Engineer: The target is an ABM domain-containing protein from Oscillospiraceae: MLLLSVKYTARPGGGEKFVREITDSGILDAVRAEDGCISYDYYFSAESPDTVLLIEKWASPEQQEAHIQSAHMAELMNIKEKYILNTAVEKVVL

The starting design is a nanobody, numbered sequentially along its chain: DVQLQASGGGSVQAGGSLRLSCVASQNINDNYLAGWYRQVPGSQRERVALIYKDVTKYAGSVEGRFTISRDNAKNSIYLQMNNLKPEDSAVYYCRALLSRAYWGQGTQVTVSS

Here is the predicted structure of the unmutated complex.
Amino acid sequence: MLLLSVKYTARPGGGEKFVREITDSGILDAVRAEDGCISYDYYFSAESPDTVLLIEKWASPEQQEAHIQSAHMAELMNIKEKYILNTAVEKVVL
Amino acid sequence: DVQLQASGGGSVQAGGSLRLSCVASQNINDNYLAGWYRQVPGSQRERVALIYKDVTKYAGSVEGRFTISRDNAKNSIYLQMNNLKPEDSAVYYCRALLSRAYWGQGTQVTVSS
């Protein structure tokens, strides 16, 4: 099982807009429907809504790799460019 | 570029049915997120239904009345709309997400009481 912790630093006022656009576009529902997606959840920092944490759980690294290659993730990257200044990723094999 | 052609709109009395169609100019298979949105003047577009592989999701206001489906051989998605209500009146847009989002031009649905 693969766990990813993804920390986004958004432009001022961009954290909530980023998550809203991903949700409204249907990308979040599509990711959660992918083979091997156990969970895929966004959180806001208590100190700032412009610090966004994403916790992903995947059944295998191969399924997480297929996820990265999906068409809806290409669109997510376009949305990310609008709002996100920095991305930090940590991976843990469980 | 991908072009989406939406059709099937029209006028119907409350309780009636309509079937919307959306044809893509190129392949939109199960690996691509597709859906239907609607908009009344002065409001934001709202998501009505989406389909990805064998998973479908619906807005709460249409669940149980509308059914989204896909025909990969015809590069098409459909929206079967049953038990229509006046509040369902809107312009309906199809959307397909390939390398980016593509939208149809819209088809008007008008439901009279």

How does it sit?

Analyst: Every structure and binding outcome here is computed, with nothing measured. The nanobody lies across two helical stretches of the target, T23 to A33 and A71 to N78. Its framework residues Y37 and R47 hydrogen-bond to the first stretch's backbone, and R47 forms a salt bridge with target D29. CDR1 and CDR2 cover small residues such as target G26, A30 and A33, while CDR3 reaches from target S25 to E75.

Engineer: What does the first step, S99Y in CDR3, do?

Analyst: Predicted binding is reduced. Serine only grazes target A74, E75 and N78, and the tyrosine variant has no reliable pose. The ring may be too bulky for this edge.

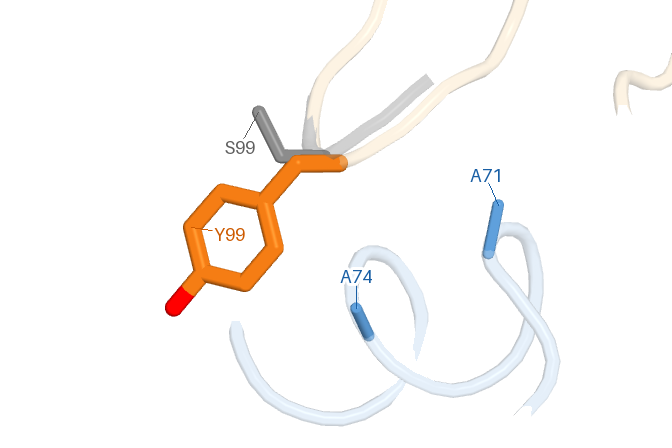
S99Y near target A71 and A74, with the old side chain gray, the new one orange and target residues blue. The close-ups each come from a single predicted structure, whose polar contacts are dashed; some don't hold up in repeat predictions, and the text doesn't count them.

Engineer: And Y52K, in CDR2?

Analyst: Computed binding goes down sharply. Tyrosine rests on target A30 and H72, while the lysine variant cannot be placed confidently. A flexible, charged chain is probably a poor substitute for a ring there.

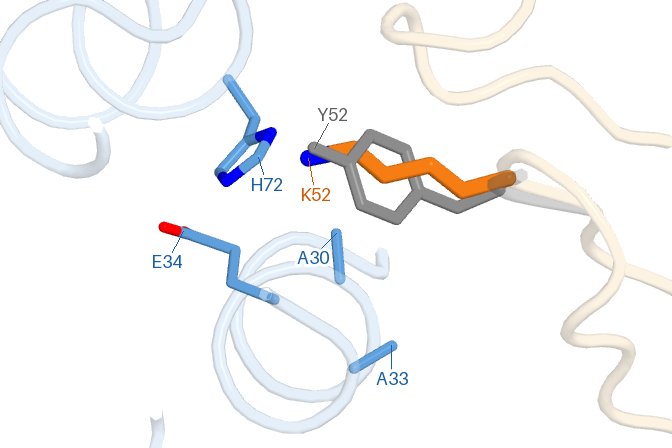
Y52K laid onto the earlier design's pose, with target A30, A33, E34 and H72.

Engineer: What about R100Y in CDR3?

Analyst: It reduces predicted binding. Arginine only brushes target E75 and N78, and tyrosine leaves the pose uncertain, so the contacts offer little explanation.

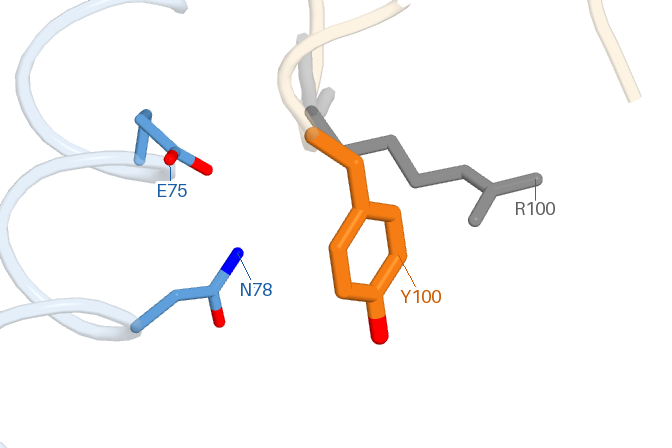
R100Y beside target E75 and N78.

Engineer: How does L33R in CDR1 fare?

Analyst: Predicted binding is greatly reduced. Leucine covers target G26 and A30, and no dependable pose emerges with arginine. Those residues offer no charged partner, so burying arginine is likely costly.

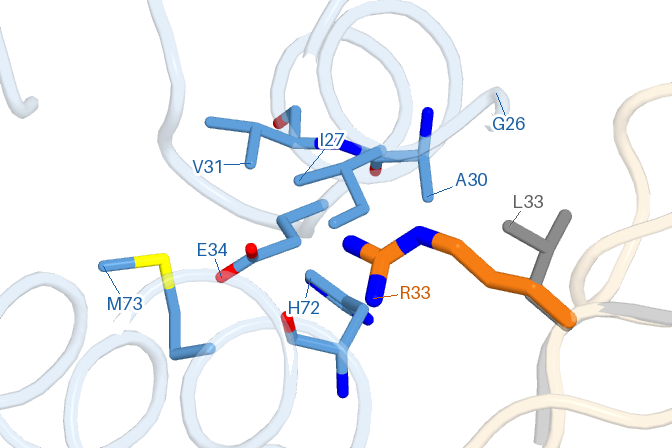
L33R laid onto the earlier design's pose, among target G26, I27, A30, V31, E34, H72 and M73.

Engineer: K53M, in CDR2?

Analyst: Computed binding goes down. Lysine lightly touches target D35, and the methionine variant's placement is uncertain. Losing a positive charge near that acid may matter.

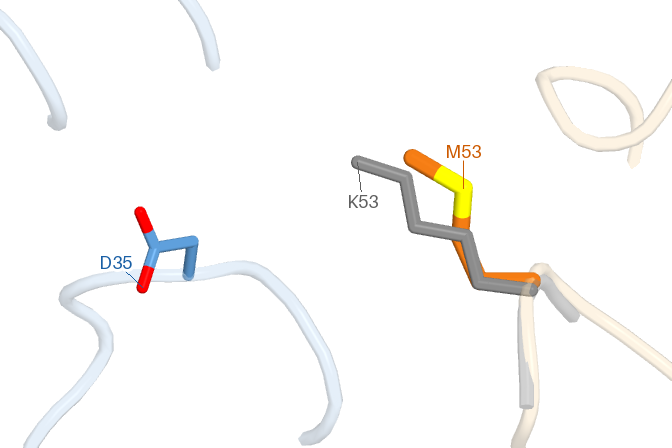
K53M near target D35.

Engineer: What happens with K57N, also in CDR2?

Analyst: Predicted binding is about unchanged. Asparagine hydrogen-bonds to target D29, where lysine packed, and binder R95 gains a salt bridge with target E75. However, binder R47 loses its salt bridge and CDR3 loses some packing, so the changes seem to cancel. The starting design remains the incumbent.

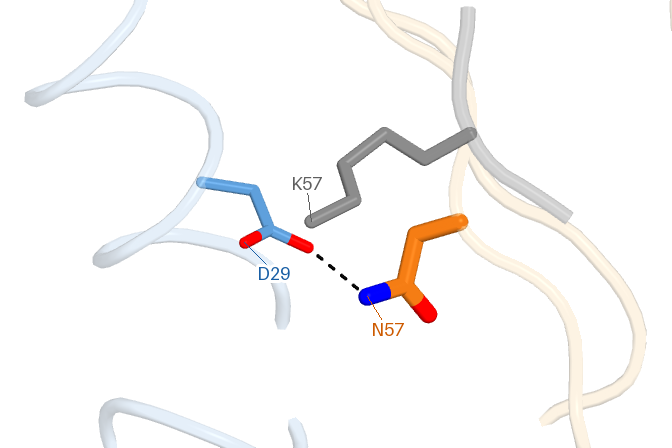
K57N beside target D29.

Engineer: And R95S in CDR3?

Analyst: Computed binding falls a long way. Arginine lies against target S25 and hydrogen-bonds to its backbone. Serine is presumably too short for either role, and its variant has no trustworthy pose.

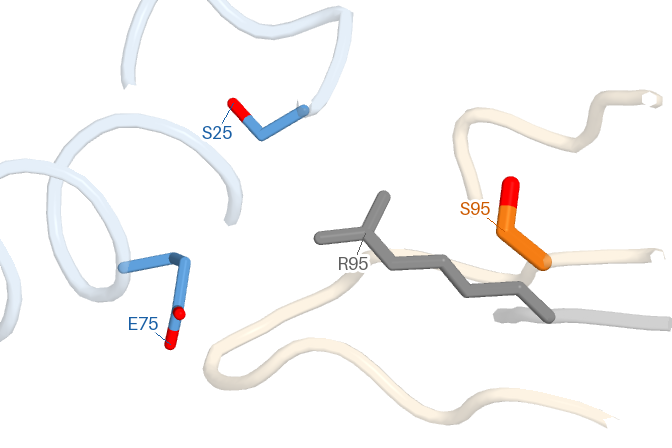
R95S with target S25 and E75.

Engineer: L98F, in the same loop?

Analyst: Predicted binding holds level, so the incumbent stays. Both side chains merely skim target A71. The backbone of binder S99 gains a hydrogen bond to target N78, while binder Y37 loses its bond to target S25.

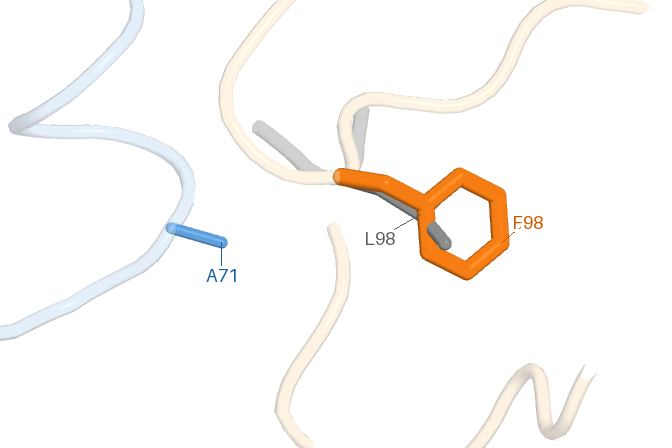
L98F near target A71.

Engineer: What does Y32N do in CDR1?

Analyst: Predicted binding is improved, making this the new incumbent. Tyrosine packs against target A71, whereas asparagine hardly reaches it, and binder Y37 loses its bond to target S25. These losses don't explain the gain.

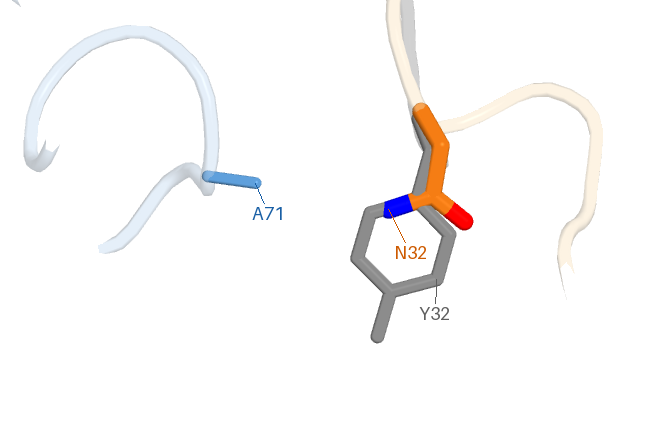
Y32N near target A71.

Engineer: And L97I, in CDR3?

Analyst: Computed binding goes up, and the mutation is kept alongside Y32N. Isoleucine retains leucine's packing on target I27 and E75, though not on H72. Branching closer to the backbone may fit better between the helices.

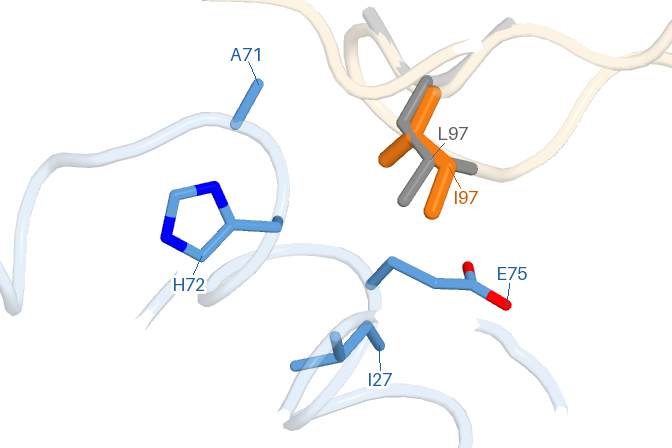
L97I among target I27, A71, H72 and E75.

Engineer: What about N32V in CDR1?

Analyst: Predicted binding is reduced, so asparagine stays. Its faint touch on target A71 gives way to no steady contact. Since asparagine outperforms both tyrosine and valine, this position may prefer a small polar group.

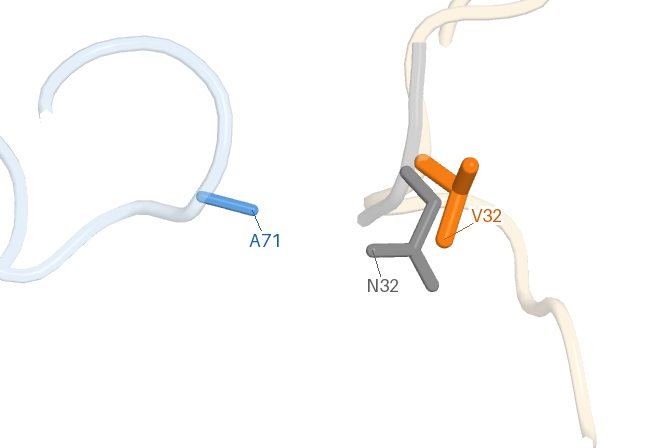
N32V near target A71.

Engineer: L50I, in CDR2?

Analyst: Computed binding is essentially unchanged. In the incumbent, leucine only brushes target S25, G26 and D29. Isoleucine packs on the latter two, and binder A101 settles against target E75, but the added contact brings no clear benefit and the mutation is dropped.

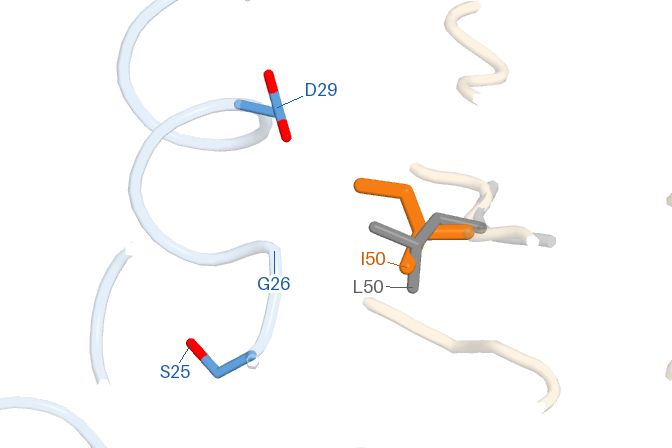
L50I with target S25, G26 and D29.

Engineer: How about L33N in CDR1?

Analyst: Computed binding goes down steeply. Leucine by now packs on target G26, I27 and A30. Asparagine keeps the A30 contact and hydrogen-bonds to the G26 backbone, but both it and binder I97 lose target I27. Taken with L33R, this suggests the patch needs nonpolar cover that a hydrogen bond cannot replace.

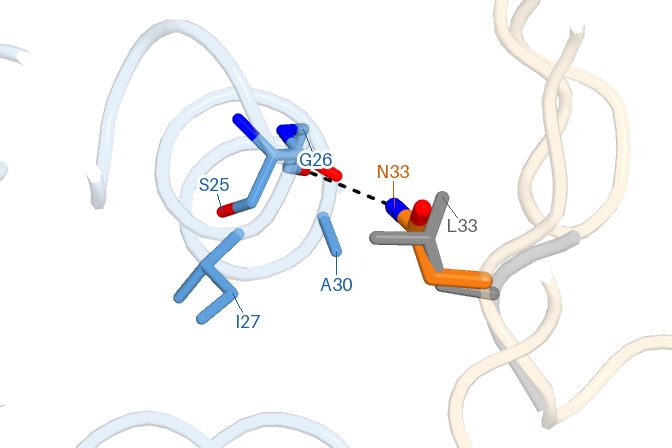
L33N with target S25, G26, I27 and A30.

Engineer: And R95Y in CDR3?

Analyst: Predicted binding is improved, and this joins Y32N and L97I in the incumbent. Like arginine, tyrosine packs on target S25 and bonds to its backbone. Binder A101 gains packing on target E75, while binder L33 loses target I27. A rigid ring may do arginine's job with less flexibility to give up.

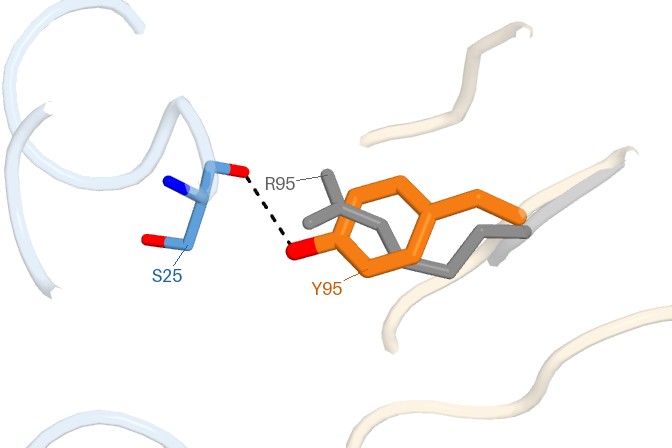
R95Y against target S25.

Engineer: What does I97L do in that CDR3?

Analyst: It reduces predicted binding, so isoleucine stays. Isoleucine now packs on target I27, A71, H72 and E75. Leucine misses A71, and binder A101 loses both its packing and its backbone hydrogen bond to target E75. Isoleucine's shape may help seat the neighbouring loop.

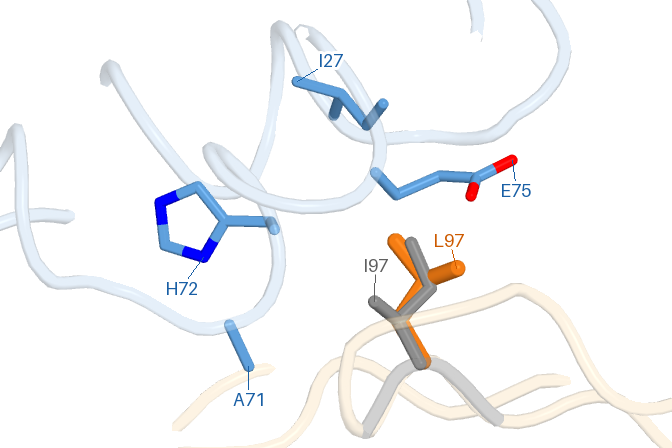
I97L among target I27, A71, H72 and E75.

Engineer: N29D, in CDR1?

Analyst: Predicted binding is about the same, and the incumbent stands. Neither residue makes steady contact with the target, which probably explains why the added charge matters little.

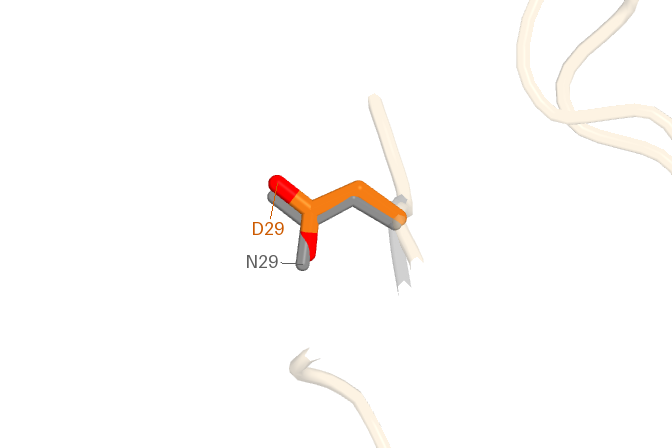
N29D, with no target residue close enough to be drawn.

Engineer: And K53R in CDR2?

Analyst: Computed binding hardly moves, so lysine stays. Arginine turns a light touch on target D35 into a salt bridge. Given the loss with methionine, either positive residue may be enough here.

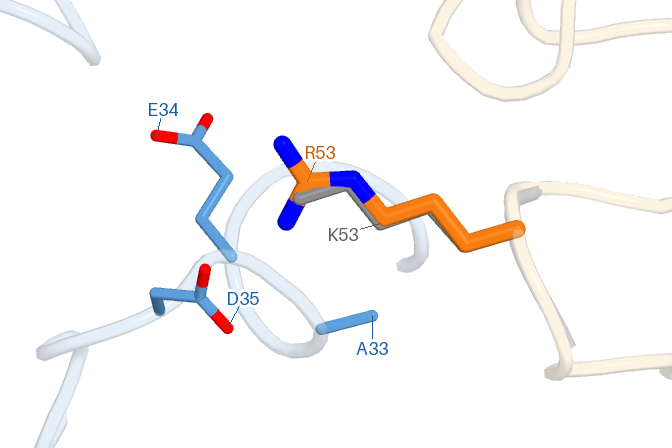
K53R with target A33, E34 and D35.

Engineer: What about R100A in CDR3?

Analyst: Predicted binding is effectively unchanged, and the mutation is not kept. Alanine grazes target E75 and N78 as arginine does, and binder K53 gains a salt bridge with target D35. The charge seems dispensable, so the earlier loss with tyrosine may reflect its ring.

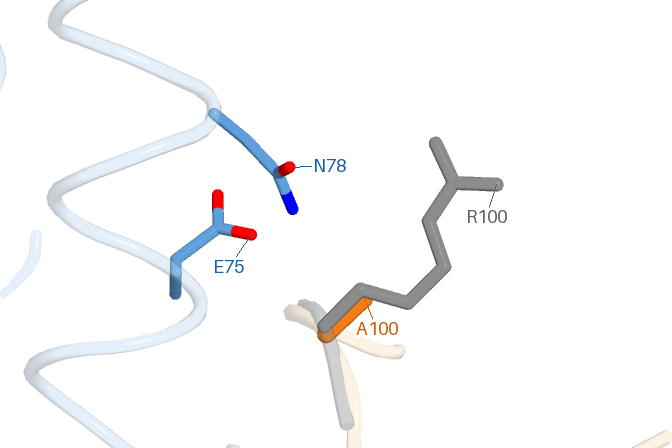
R100A beside target E75 and N78.

Engineer: Y95Q, also in CDR3?

Analyst: Computed binding goes down, so tyrosine stays. Glutamine loses the hydrogen bond to target S25 and scarcely touches it, while binder I97 loses target I27 and H72. New contacts from binder L33, R47 and L50 evidently don't compensate. Like serine, glutamine probably lacks the reach.

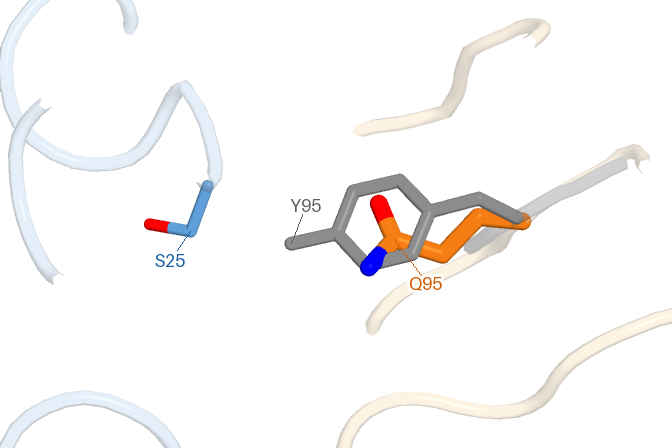
Y95Q near target S25.

Engineer: Which design comes out best overall?

Analyst: The one carrying Y32N, R95Y and L97I, with a confidently modelled interface and predicted binding greatly improved over the start: DVQLQASGGGSVQAGGSLRLSCVASQNINDNNLAGWYRQVPGSQRERVALIYKDVTKYAGSVEGRFTISRDNAKNSIYLQMNNLKPEDSAVYYCYAILSRAYWGQGTQVTVSS

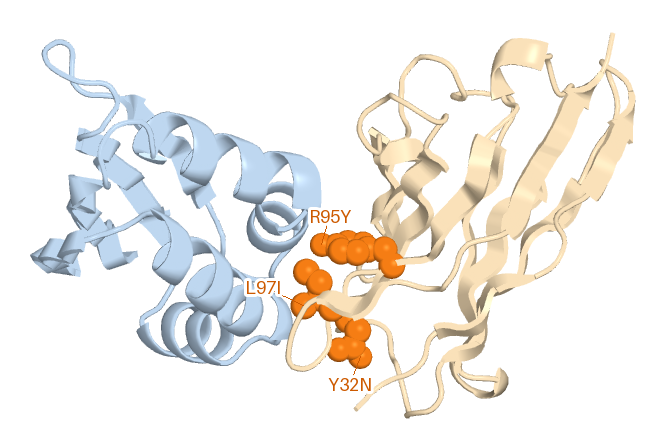
The whole final complex, with the target pale blue, the binder pale orange and side chains that differ from the start as orange spheres.

Engineer: So what does this target want from a binder?

Analyst: The predictions favor nonpolar cover across its two helical stretches. That means leucine at binder position 33 over target G26 and A30, tyrosine at 52 over target A30, A33, E34 and H72, and isoleucine at 97 against target I27, A71, H72 and E75. Position 95 does best with tyrosine, long enough to pack on target S25 and bond to its backbone.

Around these, binder Y37 and R47 bond to the backbone of target D24 and T23, and R47 pairs with target D29. Binder V55 covers target A33, and binder A101 holds target E75, though none of these four was varied. At the rim, the predictions favor asparagine at binder position 32 and a positive residue at 53.

They argue against polar or charged replacements at binder position 33, lysine at 52, shorter side chains at 95, and tyrosine at 99 or 100. An extra hydrogen bond or salt bridge does not by itself assure better predicted binding.